# Tracing substitutions in a minibinder against CGI121

The target was the EKC/KEOPS complex subunit CGI121 from Komagataella: MTTLVLPQFPETKILIAQYQNVKNARTIREELIKGNLQFNYAFINAETVASETHLNSAIYRTLINHKNKTMKAKTLHSELIFNLSPFKNIMDAFKKFGIADECSNIIVVRISGDGETEPEIGNLDSVVEGERTEEPIGLHCSTALVKKIFKLNGLRDDLDLSTLISGSIQLR

The starting design was a helical minibinder of 67 residues: NALEFMEMQAQRFVRIVKQLVDNAKDDEEFDGVKKLIKKYRKPKNPEYRRELERLLKELDERRREFQ

Here is the predicted structure of the unmutated complex.
């Protein structure tokens, strides 16, 4: 797990965790839909995240949009999932990049603002039935899936997908 | 700085697209680059929008020269 504070956002704390062999993705999705505050995280399909650069690009865009009051989604965690995607439709972003019933590898992000109680990793470990891991971000990425989503099919095989994906979300 | 990081990623994307335009050599590559530019050619930033539109025109011009 990683905890970080960006110098430009000193009141904001970011928790990043990864889980494998997740058994309860459907339950997590159901609790998110109910608005259960114990599940107040961004639960991300690990197959859709190409790299640490991709994830960081989406986090930075989210924090900038929040500061500038230009978010499209209602919450920071929903905005993060939207900003991982090339979509202009928020629901399409949730369907493709958010946790799905069959997900077994997930990335979980918590963005805690000023005055918010910082969630502990113990709570997250208690709601995710899976193994917390320290693998590189992007290890579980499906290259075929992200190429289709980001319209990178038919291009040279030696392209830097992480760079193309990370840049494209800034241009959306 | 987050703003500089995000700007760098956008600039690198456009730079790669320009390389793809300059190096496309068959119908599949021209089609692929065209689809990529059309997907992302309308960013809010007018400088990037103008550059991507210029690259699309350049791609079409290069394709005609290869026919």
């Amino acid at each position: 797990m990683t905890t970080l504070v960006l110098p430009q956002f000193p009141e904001t704390k970011i928790l990043i965790a990864q889980y494998q062999n997740v058994k309860n993705a459907r339950t997590i999705r159901e609790e998110l839909i109910k608005g259960n505050l114990q599940f107040n995280y961004a639960f991300i399909n690990a197959e859709t995240v190409a790299s640490e650069t991709h994830l960081n690009s989406a986090i930075y865009r989210t924090l900038i949009n929040h500061k500038n009051k230009t978010m499209k989604a209602k919450t920071l965690h929903s905005e993060l999932i939207f900003n991982l995607s090339p979509f202009k439709n928020i629901m399409d972003a949730f369907k493709k990049f958010g946790i799905a019933d069959e997900c077994s590898n997930i990335i979980v992000v918590r963005i805690s603002g000023d005055g918010e109680t910082e969630p502990e990793i113990g709570n997250l470990d208690s709601v995710v039935e899976g193994e917390r891991t320290e693998e590189p971000i992007g290890l579980h990425c499906s290259t075929a899936l992200v190429k289709k989503i980001f319209k990178l099919n038919g291009l040279r095989d030696d392209l830097d997908l992480s760079t193309l994906i990370s840049g494209s979300i800034q241009l959306r | 700085n987050a703003l500089e990081f995000m700007e760098m990623q956008a600039q690198r994307f456009v730079r790669i697209v320009k390389q793809l335009v300059d190096n496309a050599k068959d119908d599949e590559e021209f089609d692929g680059v065209k689809k990529l530019i059309k997907k992302y050619r309308k960013p809010k930033n007018p400088e990037y929008r103008r550059e991507l539109e210029r690259l699309l025109k350049e791609l079409d011009e290069r394709r005609r020269e290869f026919q």

The binder's first helix lay along a largely helical site, running from target Tyr60 and Ile64, past Leu171 and Leu164, to Leu155 and Leu159. Its second helix met target Pro86 and the loop around Lys151 and Leu152.

All structures and changes in binding described here were computed, and none was checked by experiment. Each round altered the binder and was compared with the baseline, the best design up to that point.

## Round 1: Gln19Arg/Lys39Arg

Gln19Arg/Lys39Arg was expected to reduce affinity, and was dropped. Binder Gln19 had no stable partner, whereas Arg19 sat near the positive target Arg156. Arg39 kept the lysine's contact with target Lys151, another like charge, reached Pro86 and hydrogen-bonded to the Ile149 backbone. Binder Tyr40 lost its contact with target Pro86. Repulsion may have outweighed the new bond, but neither substitution could be singled out.

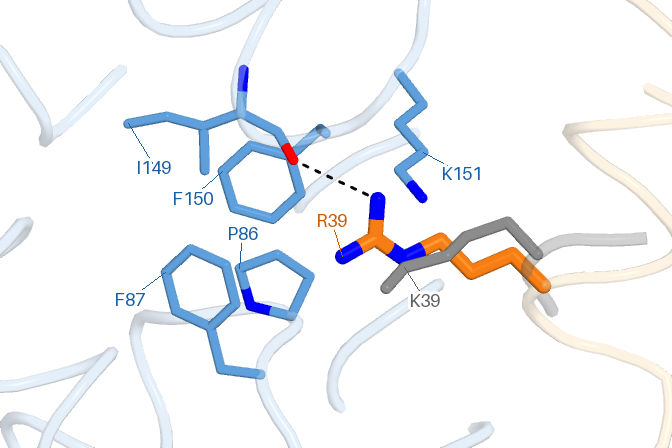
Lys39Arg beside target Pro86, Ile149 and Lys151, with the old side chain gray, the new one orange and target residues blue. In every panel, a dashed line is a polar contact in that particular model; only those that persist from model to model count as bonds in the text.

## Round 2: Leu36His

Leu36His scored far below the baseline. Leu36, on the binder's second helix, had rested against target Leu152, and the variant could not be placed reliably on the target. A polar, rigid histidine ring was probably a poor replacement in a leucine-to-leucine contact.

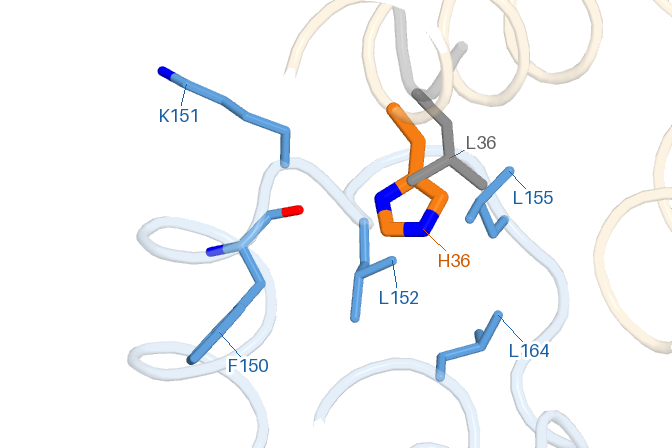
Leu36His with target Phe150, Leu152 and Leu155.

## Round 3: Phe5Tyr/Leu20Phe

A large predicted loss followed Phe5Tyr/Leu20Phe, both on the first helix. Tyr5 retained target Ser57 and Tyr60 but let go of Asn56. Phe20 kept the leucine's partners, target Leu155 and Leu159, and added Leu164, while binder Ala2 gained target Ile64. These modest shifts did not explain so large a loss.

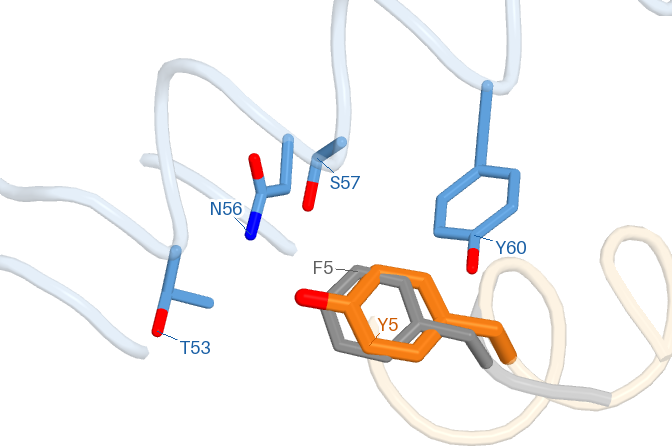
Phe5Tyr with target Asn56, Ser57 and Tyr60.

## Round 4: Ala2Ser/Pro43Thr

Ala2Ser/Pro43Thr was expected to enhance affinity and became the baseline. At the start of the first helix, Ser2 still lay against target Tyr60 and now hydrogen-bonded to Gln8 through both side chain and backbone. In the loop after the second helix, Thr43 kept the proline's contact with target Leu171 and added a hydrogen bond to its backbone.

Binder Tyr40 also gained a hydrogen bond to target Ser168 and contacts with Leu171 and Arg172. Small hydroxyl-bearing residues plausibly supplied polar bonds without disturbing the packing, though their separate shares were unknown.

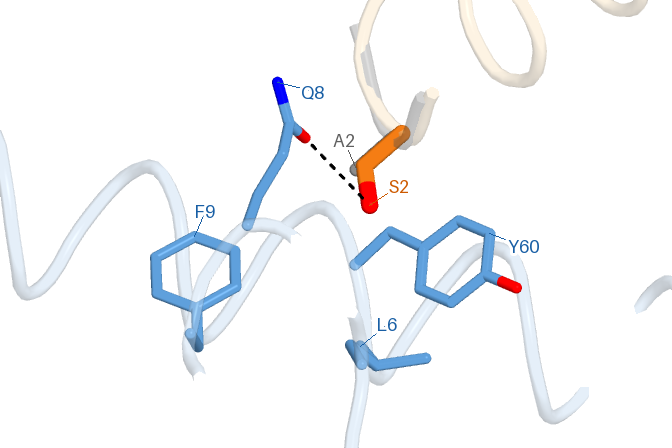
Ala2Ser with target Gln8 and Tyr60.

## Round 5: Ala10Asn/Phe13Tyr

Ala10Asn/Phe13Tyr was expected to hurt badly. In the middle of the first helix, Ala10 had touched target Leu171, and Phe13 had covered Leu164, Gly167, Ser168 and Leu171. The variant yielded no trustworthy arrangement with the target. Both substitutions brought polar groups to a mostly nonpolar patch, where shedding water could be costly.

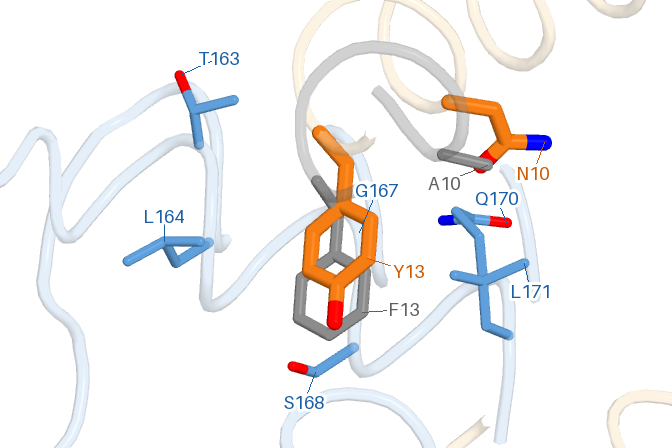
Ala10Asn/Phe13Tyr with target Leu164, Gly167, Ser168 and Leu171.

## Round 6: Asn23Lys/Gly32Ile

Asn23Lys/Gly32Ile scored about level with the baseline and was not kept. Binder Asn23 had grazed target Arg156; lysine made fuller contact but brought a like charge. Gly32 had skimmed target Asn153 and Leu155, whereas isoleucine settled against Gly154 and Leu155. Elsewhere, losses included the hydrogen bond from binder Tyr40 to target Ser168, so gains and costs may have cancelled.

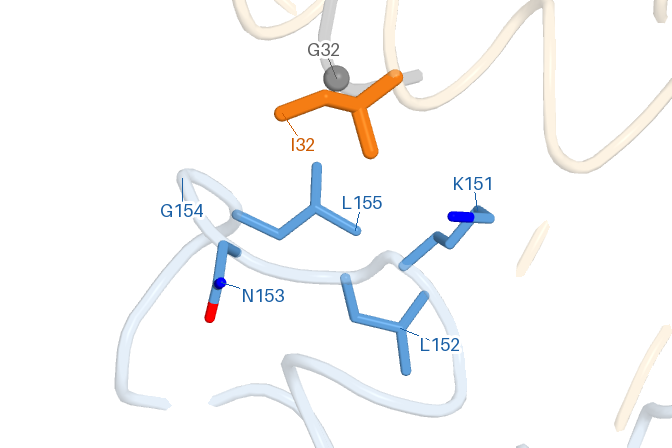
Gly32Ile with target Asn153, Gly154 and Leu155.

## Round 7: Val14Ala/Thr43Ile

Val14Ala/Thr43Ile brought a steep predicted loss, and its position on the target became uncertain. Binder Val14 had only brushed target Leu171, while Thr43 had both touched it and bonded to its backbone. Isoleucine has no hydroxyl for such a bond, and alanine might have loosened the binder's own core. Either could have contributed.

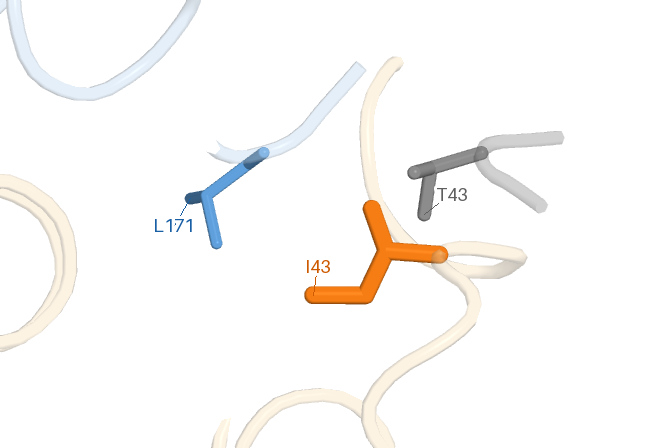
Thr43Ile beside target Leu171.

## Round 8: Leu20Phe

On its own, Leu20Phe scored far below the baseline. As in round 3, the ring kept target Leu155 and Leu159 and reached Leu164. More contact did not mean a better fit: this cluster of leucines perhaps could not accommodate a broad, flat side chain. This substitution could have accounted for the loss in round 3.

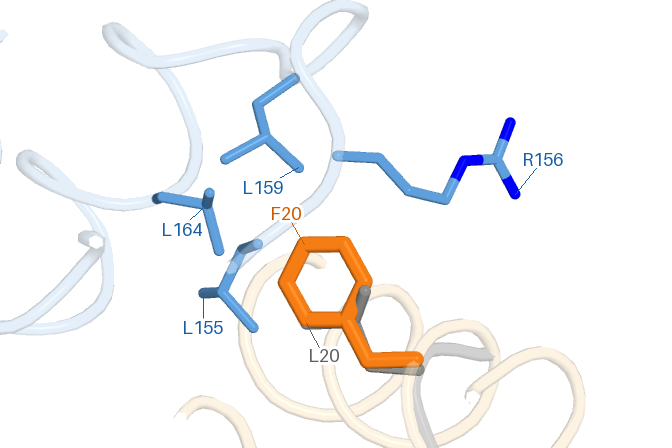
Leu20Phe among target Leu155, Leu159 and Leu164.

## Round 9: Asp31Ala/Lys39Arg

Asp31Ala/Lys39Arg gave a predicted gain, and both substitutions were carried forward. Neither residue at binder position 31 had a lasting target contact, although alanine generally favors a helix more than aspartate does. Lys39, which in this baseline bonded to the backbone of target Pro86, gave way to an arginine that lay against Pro86 and Lys151 and bonded to the Ile149 backbone. Binder Leu20 lost touch with target Leu155.

Arg39 had made the same contacts in round 1, so its closeness to the positive target Lys151 did not preclude a gain. The differing companion substitution or baseline may have decided the result.

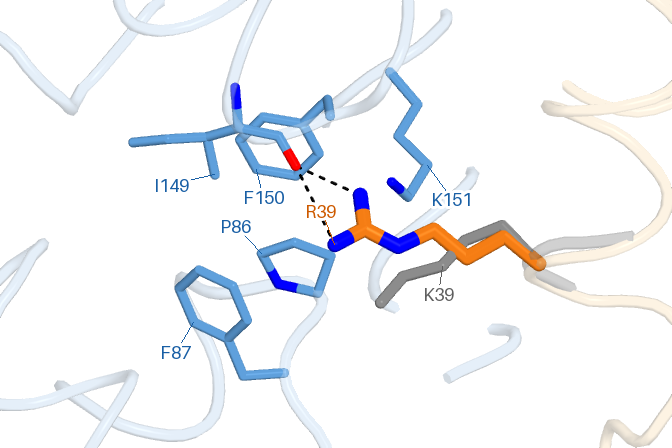
Lys39Arg with target Pro86, Ile149 and Lys151.

## Round 10: Met6Gly

Met6Gly was expected to reduce affinity. From the first helix, methionine had spanned target Tyr60, Arg61, Ile64 and Gln170. Glycine kept only faint contact with Tyr60 and Gln170, and binder Ser2 also slipped off target Tyr60. Removing the side chain probably left a gap and made the helix less stable.

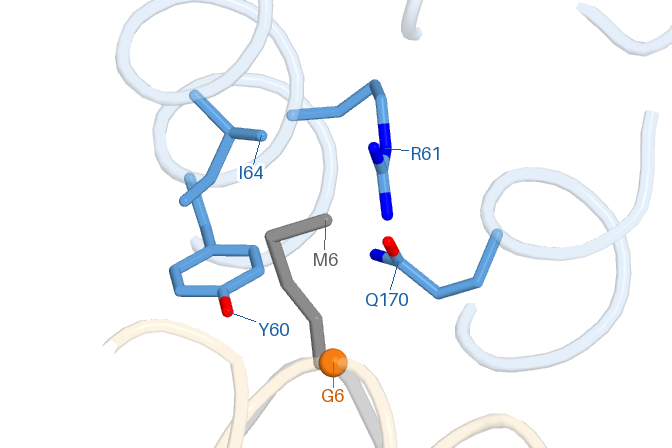
Met6Gly with target Tyr60, Arg61, Ile64 and Gln170.

## Round 11: Ile16Asn/Leu20Met

Ile16Asn/Leu20Met scored below the baseline. Binder Ile16 had rested on target Thr163 and Leu164, but asparagine kept only Leu164. Met20 extended the leucine's contact with target Leu159 to Leu155 and Leu164. A polar amide against leucine was one plausible cost; another was that, as with phenylalanine, a longer reach from position 20 fitted poorly.

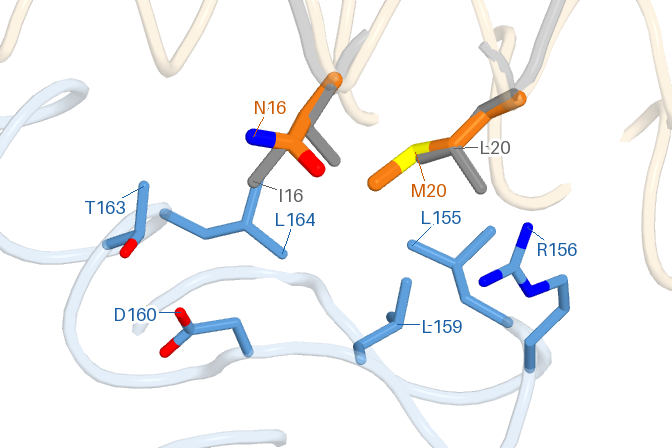
Ile16Asn/Leu20Met with target Leu155, Leu159, Thr163 and Leu164.

## Round 12: Arg12Gln

Arg12Gln made no appreciable predicted difference and was set aside. Glutamine kept the contact with target Thr163 but lost the arginine's hydrogen bond to it. Meanwhile, binder Gln9 gained hydrogen bonds to target Ser57 and Gln170, and binder Phe5 lost target Asn56 and Ser57. The arginine's bond appeared dispensable, or was offset by these shifts.

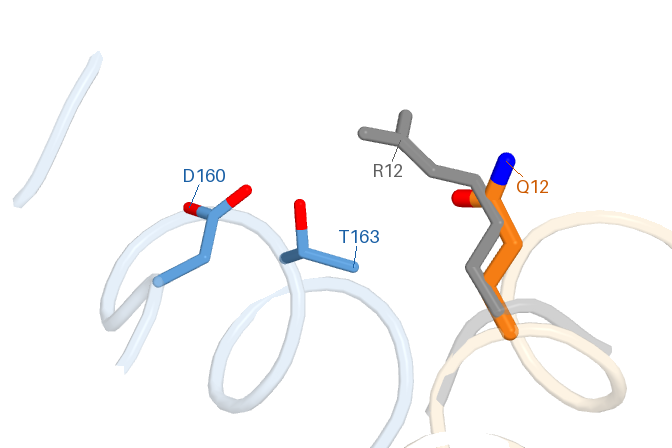
Arg12Gln with target Asp160 and Thr163.

## Round 13: Phe13Tyr

Phe13Tyr alone was expected to reduce affinity sharply. Tyrosine met the same target residues as phenylalanine, namely Leu164, Gly167, Ser168 and Leu171, and binder Arg39 even gained a bond to the target Phe150 backbone. The contacts therefore offered no explanation. The added hydroxyl may have been crowded or buried without a partner, which would also fit round 5.

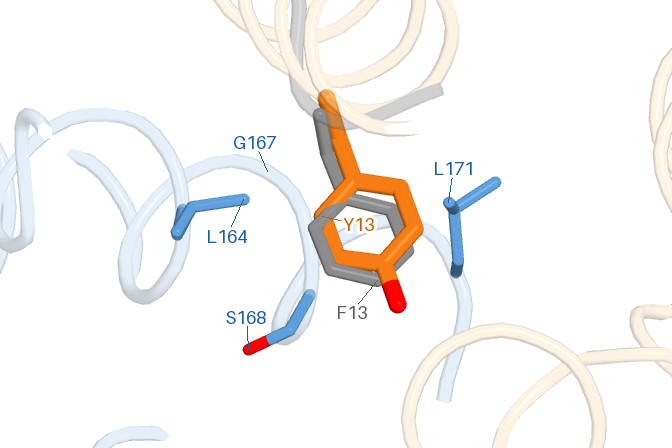
Phe13Tyr against target Leu164, Gly167, Ser168 and Leu171.

## Round 14: Gln9Leu

Gln9Leu was expected to help, and it joined the baseline. On the first helix, glutamine had hovered near target Thr53, Ser57, Ser166, Gly167 and Gln170. Leucine made firm contact with Thr53 and Ser166, although binder Phe5 lost target Asn56 and Ser57. Even polar residues offer carbon surfaces, and leucine probably covered these without the cost of stripping water from an amide.

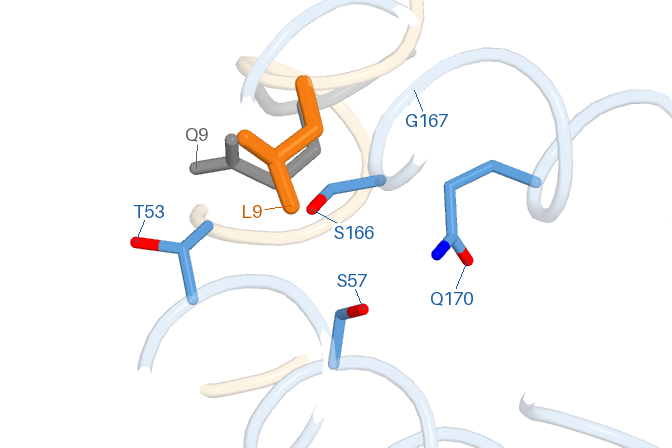
Gln9Leu with target Thr53, Ser57 and Ser166.

## Round 15: Ser2Asp

A predicted loss came with Ser2Asp. Aspartate touched target Gln8 and Tyr60, but the serine's side-chain and backbone hydrogen bonds to Gln8 disappeared. A larger, charged group that cannot donate a hydrogen bond seemed less suited to this spot.

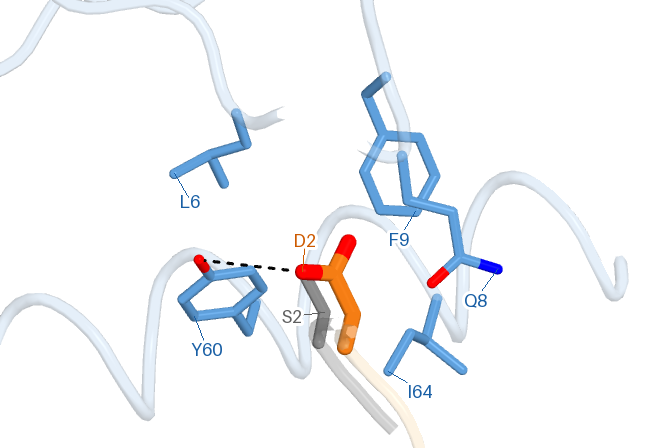
Ser2Asp with target Gln8 and Tyr60.

## Round 16: Gln19Arg

Gln19Arg scored much the same as the baseline and was not adopted. Neither side chain engaged the target consistently, and the closeness to target Arg156 seen in round 1 did not recur. Binder Ser2 lost its backbone bond to target Gln8 without evident cost. In this setting, position 19 appeared to lie outside the working interface.

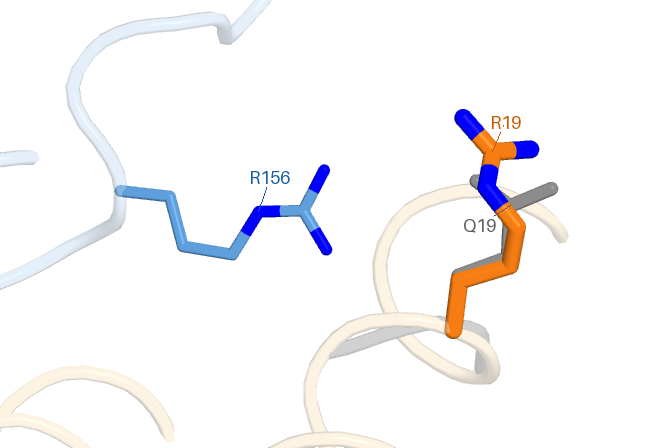
Gln19Arg with target Arg156.

## Round 17: Phe5Tyr/Gln19Arg

Phe5Tyr/Gln19Arg left predicted affinity essentially unchanged, and the baseline stood. Tyr5 stayed against target Tyr60 but lost Thr53, while Arg19 again had no regular partner. Since Gln19Arg alone had been neutral, binder position 5 apparently tolerated a hydroxyl, unlike position 13.

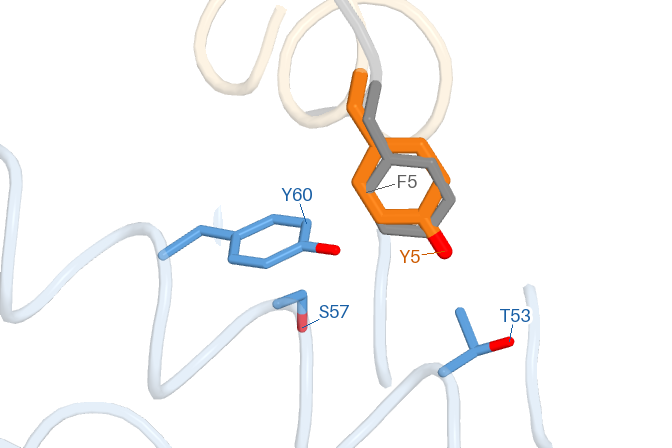
Phe5Tyr with target Thr53, Ser57 and Tyr60.

## Round 18: Phe13Asn/Glu29Tyr

Phe13Asn/Glu29Tyr fell far below the baseline, with no dependable model of the complex. Asparagine removed the ring that had covered target Leu164, Gly167, Ser168 and Leu171. Glu29, on the binder's second helix, had made only glancing contact with target Gly154, Leu155 and Arg156. Losing the ring was the likelier cause, but Tyr29 was never tested alone.

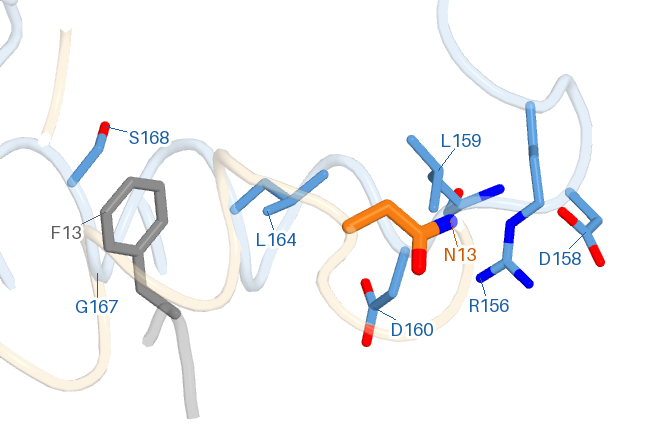
Phe13Asn, with the variant laid onto the earlier design's pose, near target Leu164, Gly167 and Ser168.

## Round 19: Leu20Phe/Lys25Glu

Leu20Phe/Lys25Glu was expected to hurt considerably, and the variant could not be positioned with confidence. Binder Leu20 had lain against target Leu155 and Leu159, while Lys25 sat in a loop without a persistent target contact. The result matched the earlier Leu20Phe losses and left the effect of the charge reversal unresolved.

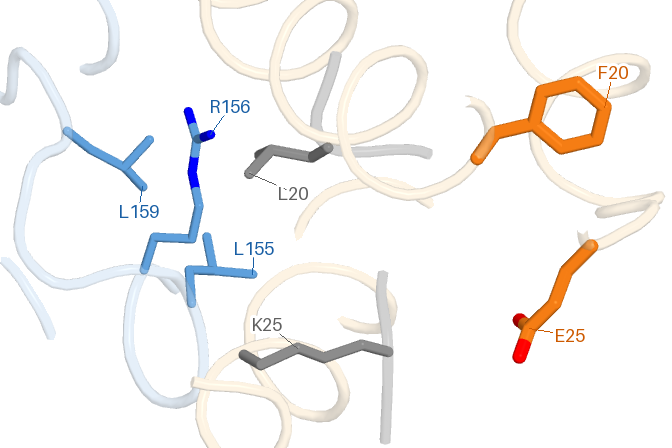
Leu20Phe/Lys25Glu, with the variant laid onto the earlier design's pose, near target Leu155, Arg156 and Leu159.

## The final design

The best design came from round 14 and carried Ala2Ser/Gln9Leu/Asp31Ala/Lys39Arg/Pro43Thr. It scored far above the start, with a confidently modelled interface.

Its sequence was: NSLEFMEMLAQRFVRIVKQLVDNAKDDEEFAGVKKLIKRYRKTKNPEYRRELERLLKELDERRREFQ

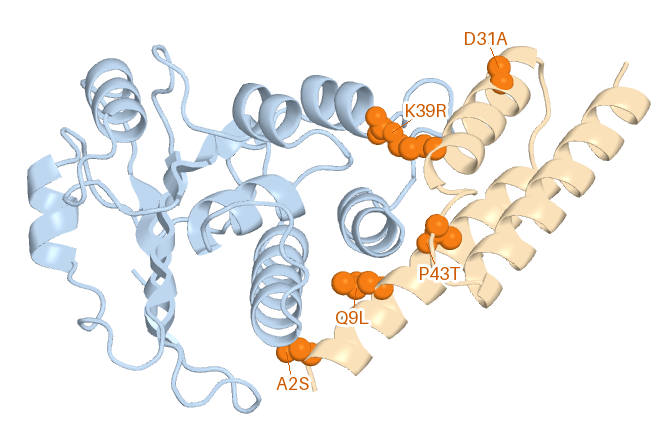
The whole final complex, with the target pale blue, the binder pale orange and side chains that differ from the start as orange spheres.

## What this target wants from a binder

The predictions favored closely fitted nonpolar side chains along the binder's first helix: Met6 across target Tyr60 and Ile64, Leu9 against Thr53 and Ser166, Phe13 over Gly167 and its neighbors, and Leu20 beside Leu155 and Leu159. On the second helix, they favored Leu36 against target Leu152. Binder Ile16, on target Thr163 and Leu164, probably belonged with these, though it was changed only in a pair.

Around this core, the favored designs made hydrogen bonds from binder Ser2 to target Gln8, Tyr40 to Ser168, Thr43 to the Leu171 backbone and Arg39 to the Ile149 backbone. Support for Thr43 and Arg39 came only from paired substitutions, and Tyr40 was never varied. Binder positions 5, 12 and 19 tolerated the alternatives tried in the later rounds.

The predictions argued most strongly against tyrosine at binder position 13, phenylalanine at 20 and histidine at 36, and also against glycine at 6 and aspartate at 2. Overall, they favored side chains of the right shape with polar groups that had partners, rather than bulk that simply touched more of the target.